# A nanobody against a Bacteroidota HPt domain

The target is an HPt domain-containing protein from Bacteroidota.

Target sequence: MTPTSHHIDLTYLKNMSGENNELIIEMINIYKAQIPEFIEIMKKGVDDTDWEALASIAHKAKSSVAIMGISYLSEALKEMEVRAKAKTDLETIIMYVADFERICLQSIVELDEAVKNLK

Starting nanobody, numbered sequentially along the chain: QVQLAESGGGLVQPGGSLRLSCSASGGVFDILAYGWYRQAPGKQRELVASILNGPDADTNYADSVKGRFTISRDNVEKRVYLEMNNLKPEDTAVYYCNALTFPSDYWGQGTQVTVSS

In silico complex, binder last:
Amino acid sequence: MTPTSHHIDLTYLKNMSGENNELIIEMINIYKAQIPEFIEIMKKGVDDTDWEALASIAHKAKSSVAIMGISYLSEALKEMEVRAKAKTDLETIIMYVADFERICLQSIVELDEAVKNLK
Amino acid sequence: QVQLAESGGGLVQPGGSLRLSCSASGGVFDILAYGWYRQAPGKQRELVASILNGPDADTNYADSVKGRFTISRDNVEKRVYLEMNNLKPEDTAVYYCNALTFPSDYWGQGTQVTVSS
């Protein structure tokens, strides 16, 4: 059954782990634990117009979402990092932060469902 | 931080063999798995083979290369290899070494393999 909203793609993680479900679940749990902190840092960076914090968190979060196959966010965070380093276009960065929060929270629901199918 | 460097690409005739090598440096003790990926012109990058960096060294292969390609690693030298036998024109691509860590992945710059009659 295919979800109506689907952001994740576990192909990379399955490919690299040799379909080792224990390892896949461990990586998912690390991702889930990181997301609230990433959102908090992004929102504070926007509130403070902290270009360096925004660039740093965009770079870090890009890797995490890429491993979970969330291609839109991987591209959005790349664009966020570029703009933050250039200290420009805060309104677009605000949009990317809103997308990050929305999609990452949805991805956690998708990942929880995927974990059930791995057990 | 992990740095990956590929070598061993080149031009070979159909039916020939090549051995690709990838050296890993930096935070190599954090590596969970290595992979070889390839990208032909106009196509998406695809998995060729992967190997876990644990004691069991579990491997995974794309169907198109099973029985022809072998991934292996040398934990002492921090290298991963791709032994490619019975090469076909369809194997022509840029081959990339990949390493998975927590929470990052790393890629080499690629090495060209050309199989041409």
């Amino acid at each position: 059954m295919t979800p109506t909203s689907h952001h994740i793609d576990l192909t990379y993680l399955k490919n690299m782990s040799g379909e080792n479900n224990e390892l896949i679940i461990e990586m998912i749990n690390i991702y889930k634990a990181q997301i609230p902190e990433f959102i908090e840092i992004m929102k504070k960076g926007v509130d403070d117009t902290d270009w360096e914090a925004l660039a740093s968190i965009a770079h870090k979060a890009k890797s995490s979402v890429a491993i979970m196959g969330i291609s839109y966010l991987s591209e959005a965070l790349k664009e966020m990092e570029v703009r933050a380093k250039a200290k420009t276009d805060l309104e677009t960065i605000i949009m990317y932060v809103a997308d990050f929060e929305r999609i990452c929270l949805q991805s956690i629901v998708e990942l929880d469902e995927a974990v059930k199918n791995l057990k | 931080q992990v740095q990956l460097a590929e070598s061993g690409g080149g031009l070979v005739q159909p039916g020939g063999s090549l051995r690709l090598s990838c050296s890993a440096s930096g935070g190599v003790f954090d590596i969970l798995a290595y992979g070889w990926y390839r990208q032909a012109p106009g196509k998406q990058r695809e998995l060729v083979a992967s190997i876990l960096n644990g004691p069991d060294a579990d491997t995974n292969y794309a169907d198109s290369v099973k029985g022809r390609f072998t991934i292996s690693r040398d934990n002492v030298e921090k290298r991963v290899y791709l032994e490619m036998n019975n090469l076909k024109p369809e194997d022509t691509a840029v081959y990339y070494c990949n390493a998975l860590t927590f929470p990052s992945d790393y890629w080499g710059q690629g090495t060209q393999v050309t199989v041409s009659s």

Nothing here is measured in an assay; the structures and all effects on binding are a model's predictions.

## The CDR3 loop

The first mutant changes proline 103 to serine in the binder's CDR3. By the model's reckoning, it is a stronger binder than its parent, the starting design. Either residue only grazes target Gln34, Ser63, Ser64 and Ile67, but the neighbouring binder Phe102 gains contact with target Leu23. Removing proline's backbone constraint may let the loop settle more comfortably. This mutant becomes the parent.

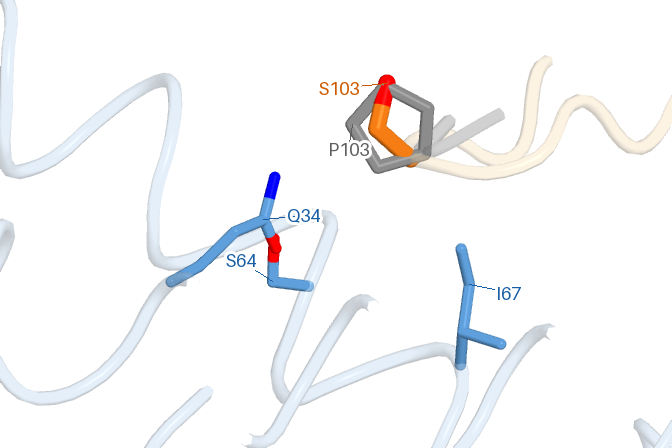
Proline 103 to serine near target Gln34, Ser64 and Ile67, with the old side chain gray, the new one orange and target residues blue. Each close-up shows one of several predicted models, with close polar atoms joined by dashes; the text counts only contacts that most of the models share.

With phenylalanine 102 to isoleucine, one step back along CDR3, the predicted association seems to hold. Phe102 lies against target Leu23, Glu26, Met27 and Ile30. Isoleucine keeps all but Leu23, while binder Leu32 loses contact with target Met27. A branched hydrophobic side chain apparently serves about as well as a ring here. The parent keeps Phe102.

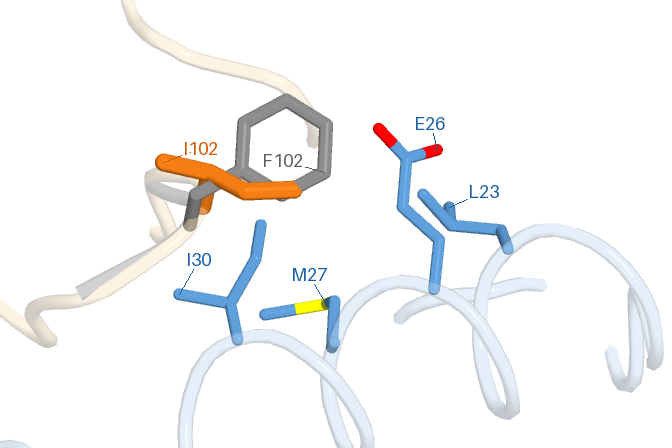
Phenylalanine 102 to isoleucine beside target Leu23, Glu26, Met27 and Ile30.

Changing leucine 100 to glycine, also in CDR3, is expected to weaken binding greatly. Leu100 nestles among target Tyr12, Met16, Met27 and Ile67, a hydrophobic patch formed by helices. With glycine, the model cannot place the binder reliably. Removing the side chain probably leaves a cavity and loosens the loop, and Leu100 stays.

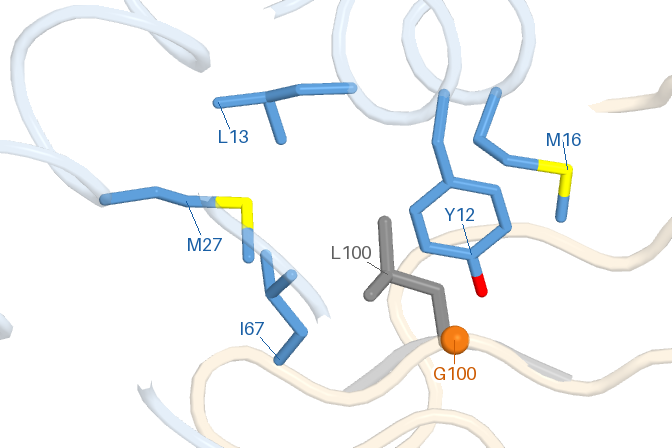
Leucine 100 to glycine, overlaid on the parent's pose, with target Tyr12, Met16, Met27 and Ile67.

## The target's Tyr12–Met16 helix and its surroundings

Assessed for binding, the mutant with alanine 33 to leucine in CDR1 is predicted to bind far less strongly than the parent. The methyl group of Ala33 rests on target Met16, whereas the mutant yields no trustworthy complex. Leucine normally suits a methionine neighbour, so lack of room is the likelier problem. Ala33 is retained.

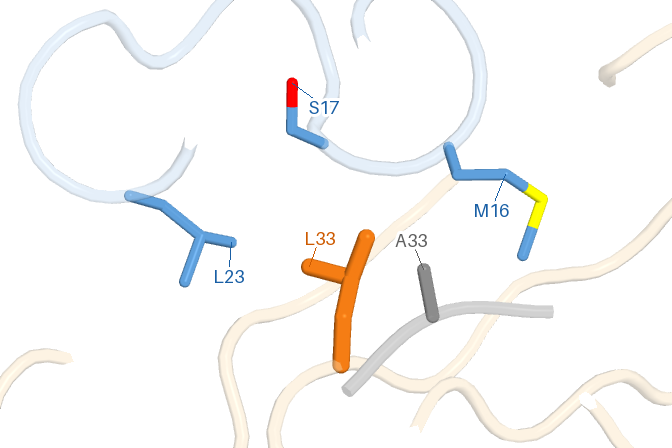
Alanine 33 to leucine beside target Met16, Ser17 and Leu23.

By the model's reckoning, changing serine 104 to proline in CDR3 makes a much weaker binder than the parent. Ser104 only brushes target Ser63 and Ile67, and the mutant's placement is uncertain, so contacts do not explain the loss. Proline restricts the backbone and lacks an amide hydrogen, either of which could disturb the loop. The substitution is dropped.

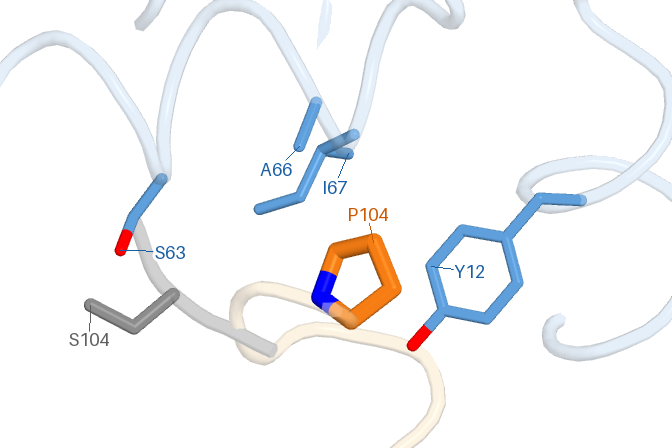
Serine 104 to proline, overlaid on the parent's pose, with target Tyr12, Ser63, Ala66 and Ile67.

With alanine 33 to arginine in CDR1, serine 50 to phenylalanine in CDR2 and aspartate 105 to leucine in CDR3, the modelled association seems to deteriorate sharply. In the parent, Ala33 and Ser50 touch target Met16, Ser50 hydrogen-bonds to the backbone of target Asn15, and Asp105 lies against target Tyr12 and Ile67. No dependable arrangement emerges for the mutant. Crowding around Met16 is plausible, but no single substitution can be blamed, and none is kept.

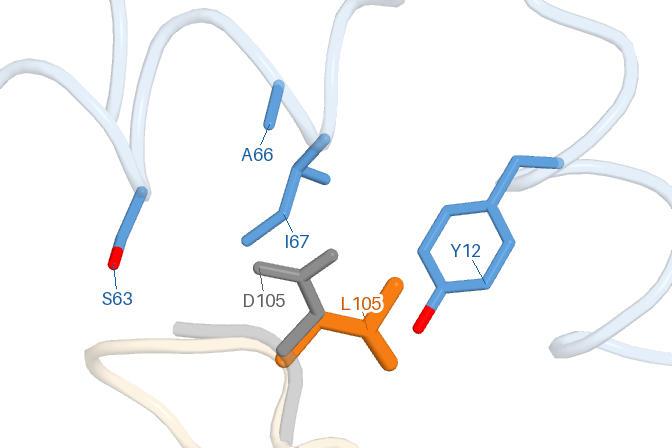
Aspartate 105 to leucine, overlaid on the parent's pose, with target Tyr12, Ser63, Ala66 and Ile67.

Changing asparagine 98 to phenylalanine at the start of CDR3 is expected to weaken binding severely. Asn98 both touches target Tyr12 and hydrogen-bonds to it. Phenylalanine is bulkier and its side chain cannot make that bond, which may be why the model finds no convincing fit. Asn98 stays.

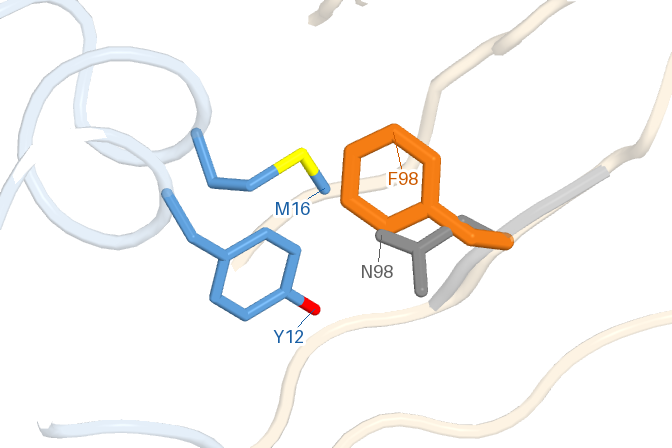
Asparagine 98 to phenylalanine, overlaid on the parent's pose, with target Tyr12 and Met16.

When leucine 100 to phenylalanine is assessed, the mutant is predicted to bind far less strongly than the parent. Leucine's seat among target Tyr12, Met16, Met27 and Ile67 gives way to an unresolved interface. Together with the glycine mutant, this suggests that the patch selects for size and shape as well as hydrophobicity. The parent is unchanged.

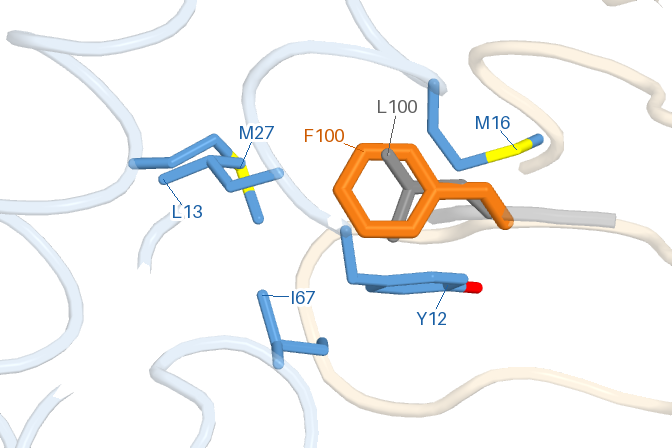
Leucine 100 to phenylalanine among target Tyr12, Leu13, Met16, Met27 and Ile67.

The model reckons that serine 50 to asparagine, in CDR2, gives a weaker binder than the parent. Serine touches target Met16 and hydrogen-bonds to the backbone of Asn15. Asparagine instead bonds to target Asn20 and the Ser17 backbone, with the binder docked differently. These new hydrogen bonds apparently do not make up for leaving the original arrangement, and Ser50 remains.

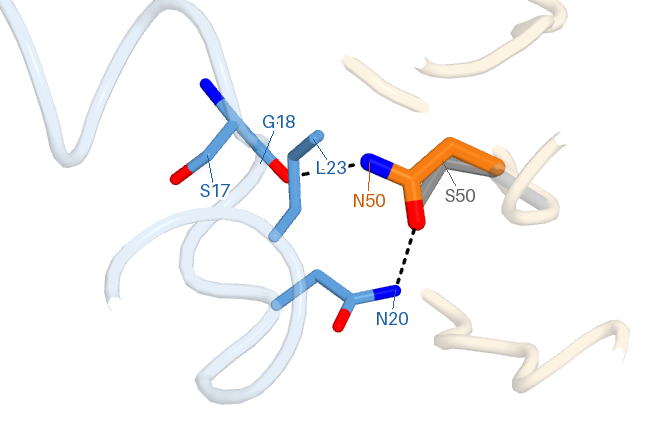
Serine 50 to asparagine, with the parent overlaid on the new pose, near target Ser17, Gly18, Asn20 and Leu23.

With alanine 33 to tyrosine in CDR1, plus asparagine 98 to proline and alanine 99 to glycine in CDR3, the computed association seems to deteriorate greatly. In the parent, Ala33 meets target Met16, Asn98 bonds to target Tyr12, and Ala99 skims that tyrosine. The mutant cannot be positioned with confidence. Added bulk, a lost hydrogen bond and an altered backbone could each contribute, and the whole set is discarded.

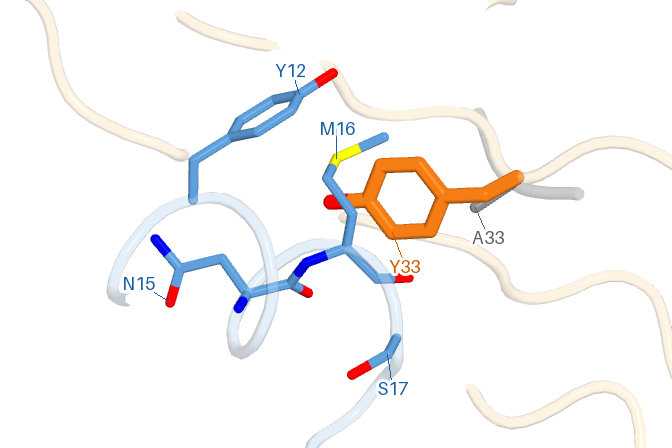
Alanine 33 to tyrosine, overlaid on the parent's pose, with target Tyr12, Asn15, Met16 and Ser17.

## The surface around target Ile67

Together, tyrosine 34 to tryptophan in CDR1, leucine 52 to isoleucine in CDR2 and aspartate 105 to leucine in CDR3 are expected to improve binding. Position 34 still hardly reaches target Met16, and position 52 still rests on target Ser17. Leu105 keeps aspartate's contacts with target Tyr12 and Ile67 and adds Ala66. Elsewhere, binder Phe102 lets go of target Leu23, and binder Trp107 of target Tyr12.

Replacing a carboxylate with a hydrocarbon should suit this largely nonpolar surface, since stripping water from a charge is costly. That is an inference, however, because the substitutions arrive together. All three pass into the new parent.

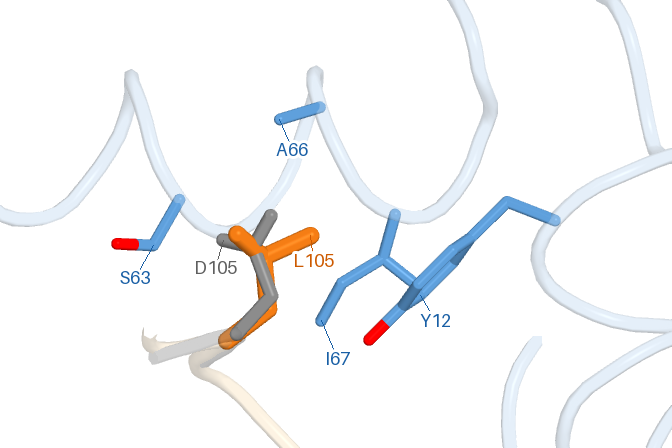
Aspartate 105 to leucine beside target Tyr12, Ser63, Ala66 and Ile67.

Assessed against this parent, the leucine 100 to tyrosine mutant is predicted to bind much less strongly. Leu100 still sits among target Tyr12, Met16, Met27 and Ile67, while tyrosine leaves the model without a credible complex. As with phenylalanine, a rigid ring probably fits this space poorly. Leu100 is kept.

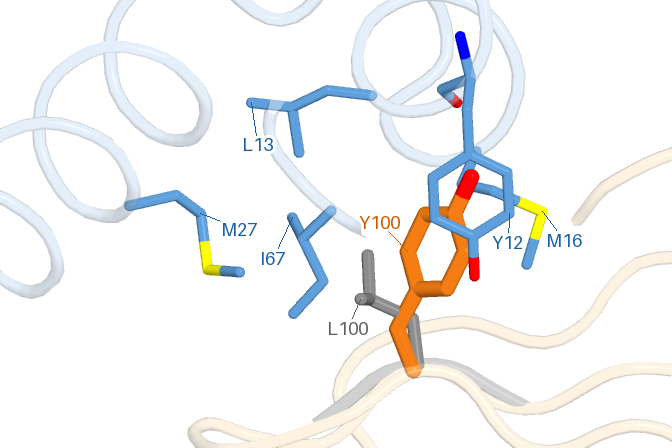
Leucine 100 to tyrosine, overlaid on the parent's pose, with target Tyr12, Met16, Met27 and Ile67.

By the model's reckoning, a CDR3 mutant combining serine 103 to arginine, serine 104 to tyrosine and leucine 105 to alanine is about as good a binder as the parent. Where the serines make only glancing contact, Arg103 lies against target Gln34 and Tyr104 against target Lys60 and Ser63. The backbones of Arg103 and Ala105 hydrogen-bond to target Ser64 and Ser63 respectively, and binder Trp107 regains target Tyr12.

On the other hand, Ala105 no longer reaches target Ala66, and binder Asn60 loses its hydrogen bond to the backbone of target Asn15. Gains and losses appear to cancel, and the parent stands.

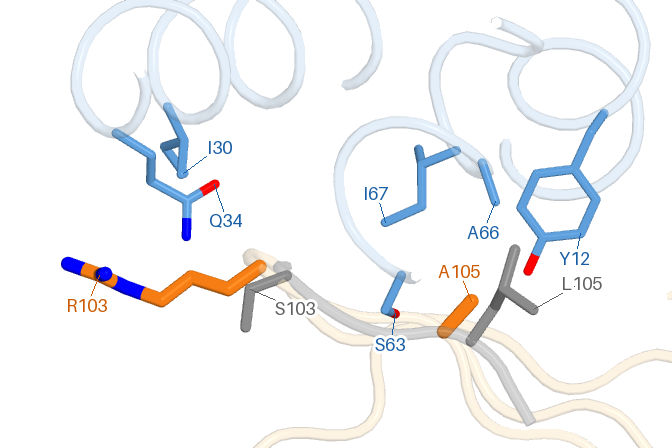
Leucine 105 to alanine and serine 103 to arginine, with target Tyr12, Ile30, Gln34, Ser63, Ala66 and Ile67.

With serine 103 to aspartate, the predicted association seems to deteriorate steeply. Ser103 merely skirts target Gln34, Ser63, Ser64 and Ile67, and the mutant has no reliable structure with the target, so contacts offer little explanation. Since proline, serine and, alongside other changes, arginine are all accommodated, the negative charge may be responsible. Ser103 stays.

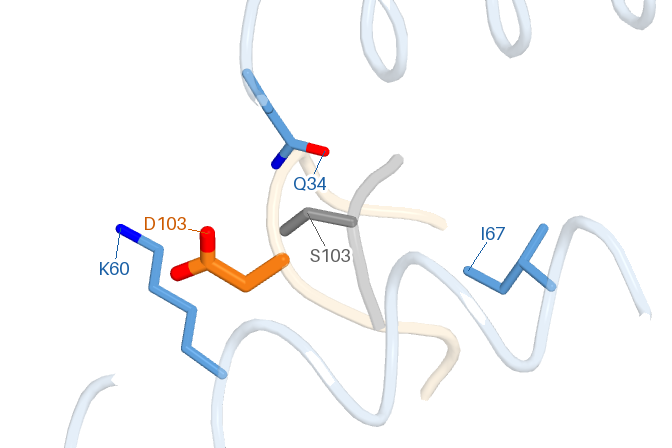
Serine 103 to aspartate near target Gln34, Lys60 and Ile67.

## The flanks at target Ser17 and Ala66

Changing isoleucine 52 to leucine, which restores the starting CDR2 residue, is expected to improve binding. Both isomers lean on target Ser17, so the contacts do not explain the difference; isoleucine's branch near the backbone may fit less easily. This mutant becomes the parent. It also implies that the earlier three-part gain comes from Trp34, Leu105 or both.

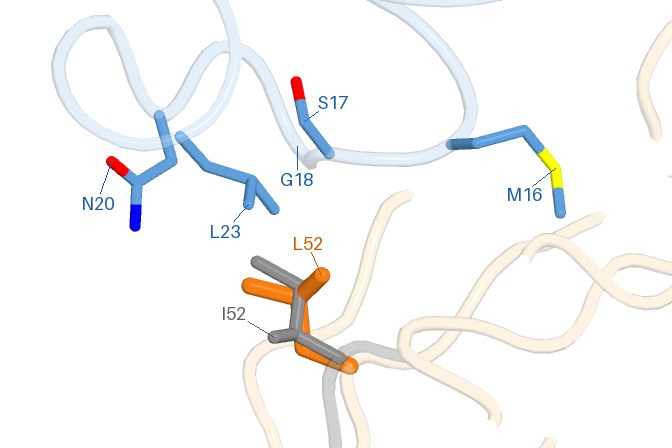
Isoleucine 52 to leucine near target Met16, Ser17, Gly18, Asn20 and Leu23.

When leucine 105 to tryptophan in CDR3 is assessed, the mutant is predicted to bind less strongly than the parent. Both side chains touch target Tyr12, Ala66 and Ile67, so no lost contact accounts for the decline. The large indole reaches no new partner and may sit less snugly. Leu105 is retained.

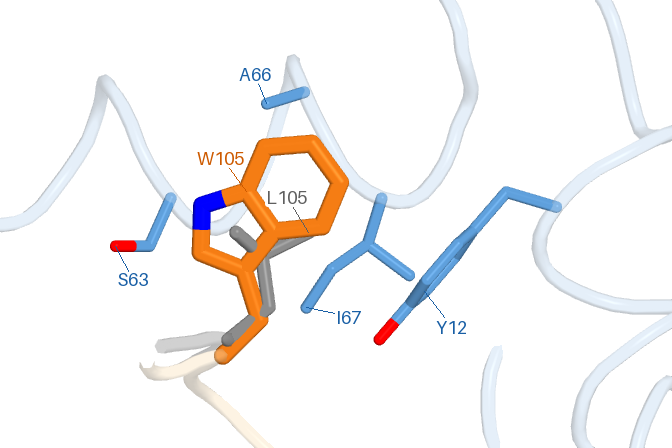
Leucine 105 to tryptophan beside target Tyr12, Ser63, Ala66 and Ile67.

The model reckons that leucine 32 to isoleucine and alanine 33 to tryptophan in CDR1, with leucine 105 to threonine in CDR3, make a far weaker binder. In the parent, Leu32 meets target Met27, Ala33 meets target Met16, and Leu105 covers target Tyr12, Ala66 and Ile67. The mutant finds no well-defined docking. Trp33 is a suspect, as every mutant enlarging Ala33 fares badly, but its effect is not isolated here. None of the three is carried forward.

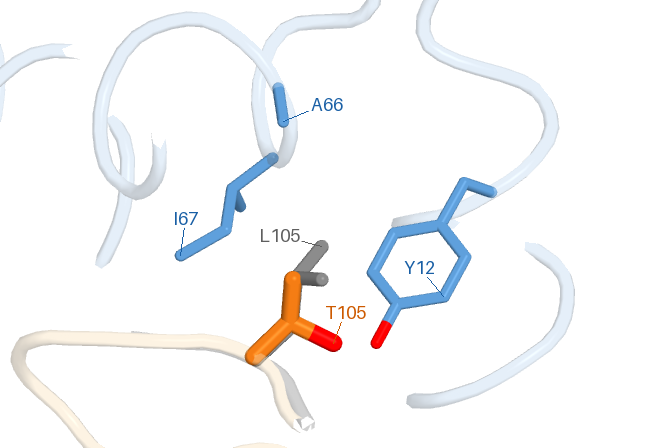
Leucine 105 to threonine, overlaid on the parent's pose, with target Tyr12, Ala66 and Ile67.

With serine 50 to glutamine in CDR2, the modelled association seems to deteriorate greatly. Like asparagine, glutamine trades serine's hold on target Asn15 and Met16 for hydrogen bonds to target Asn20 and the Ser17 backbone. The binder shifts: its Leu32 gains target Ile30 and its Ala33 moves from target Met16 to Leu23, while its framework Tyr37 loses target Tyr12 and Met16. Binder Asp58 also approaches the like-charged target Glu22. The longer side chain probably pushes the binder off its seat, and Ser50 stays.

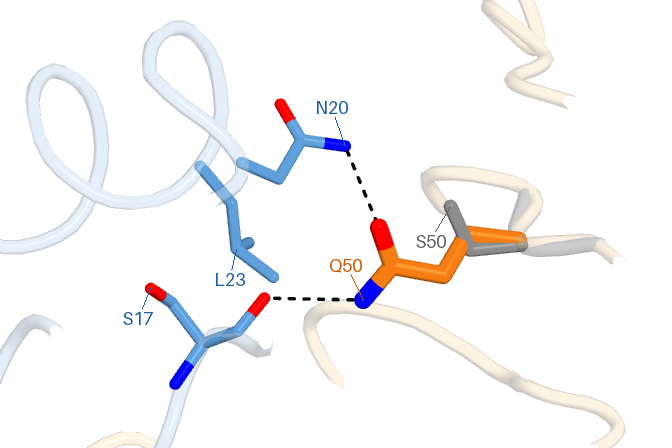
Serine 50 to glutamine, with the parent overlaid on the new pose, near target Ser17, Asn20 and Leu23.

## The whole interface

The best design overall carries tyrosine 34 to tryptophan, proline 103 to serine and aspartate 105 to leucine. It is predicted to bind far better than the starting nanobody, and its interface is modelled with confidence.

Final sequence: QVQLAESGGGLVQPGGSLRLSCSASGGVFDILAWGWYRQAPGKQRELVASILNGPDADTNYADSVKGRFTISRDNVEKRVYLEMNNLKPEDTAVYYCNALTFSSLYWGQGTQVTVSS

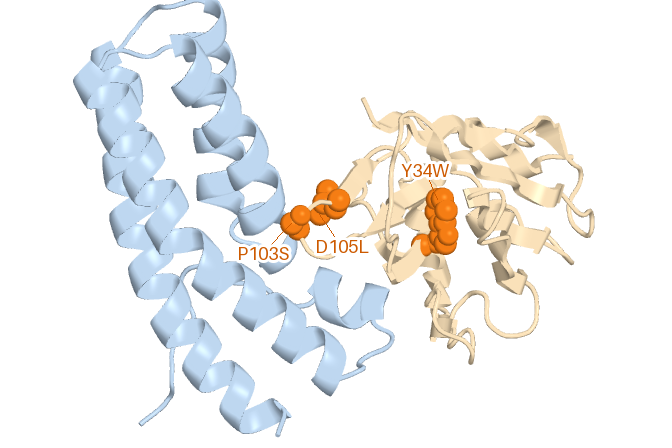
The final complex, with the target pale blue, the binder pale orange and side chains that differ from the start as orange spheres.

The predictions favor a binder that closely covers the hydrophobic surface of target Tyr12, Met16, Met27 and Ile67. At its centre they favor leucine at binder position 100, supported by a small Ala33 against target Met16, a short Ser50 bonding to the backbone of target Asn15, and Asn98 bonding to target Tyr12. The binder's framework Tyr37, Leu47 and Asn60 also engage this helix, although no mutant tests them.

Around that core, they favor hydrophobic binder side chains: phenylalanine or isoleucine at 102, leucine over isoleucine at 52, and leucine over tryptophan at 105. The benefit of Leu105 over aspartate cannot be separated from that of Trp34. Serine is preferred to proline at 103.

The substitutions to avoid, on these predictions, are glycine or an aromatic ring at 100, bulk at 33, the longer amides at 50, phenylalanine at 98, aspartate at 103 and proline at 104.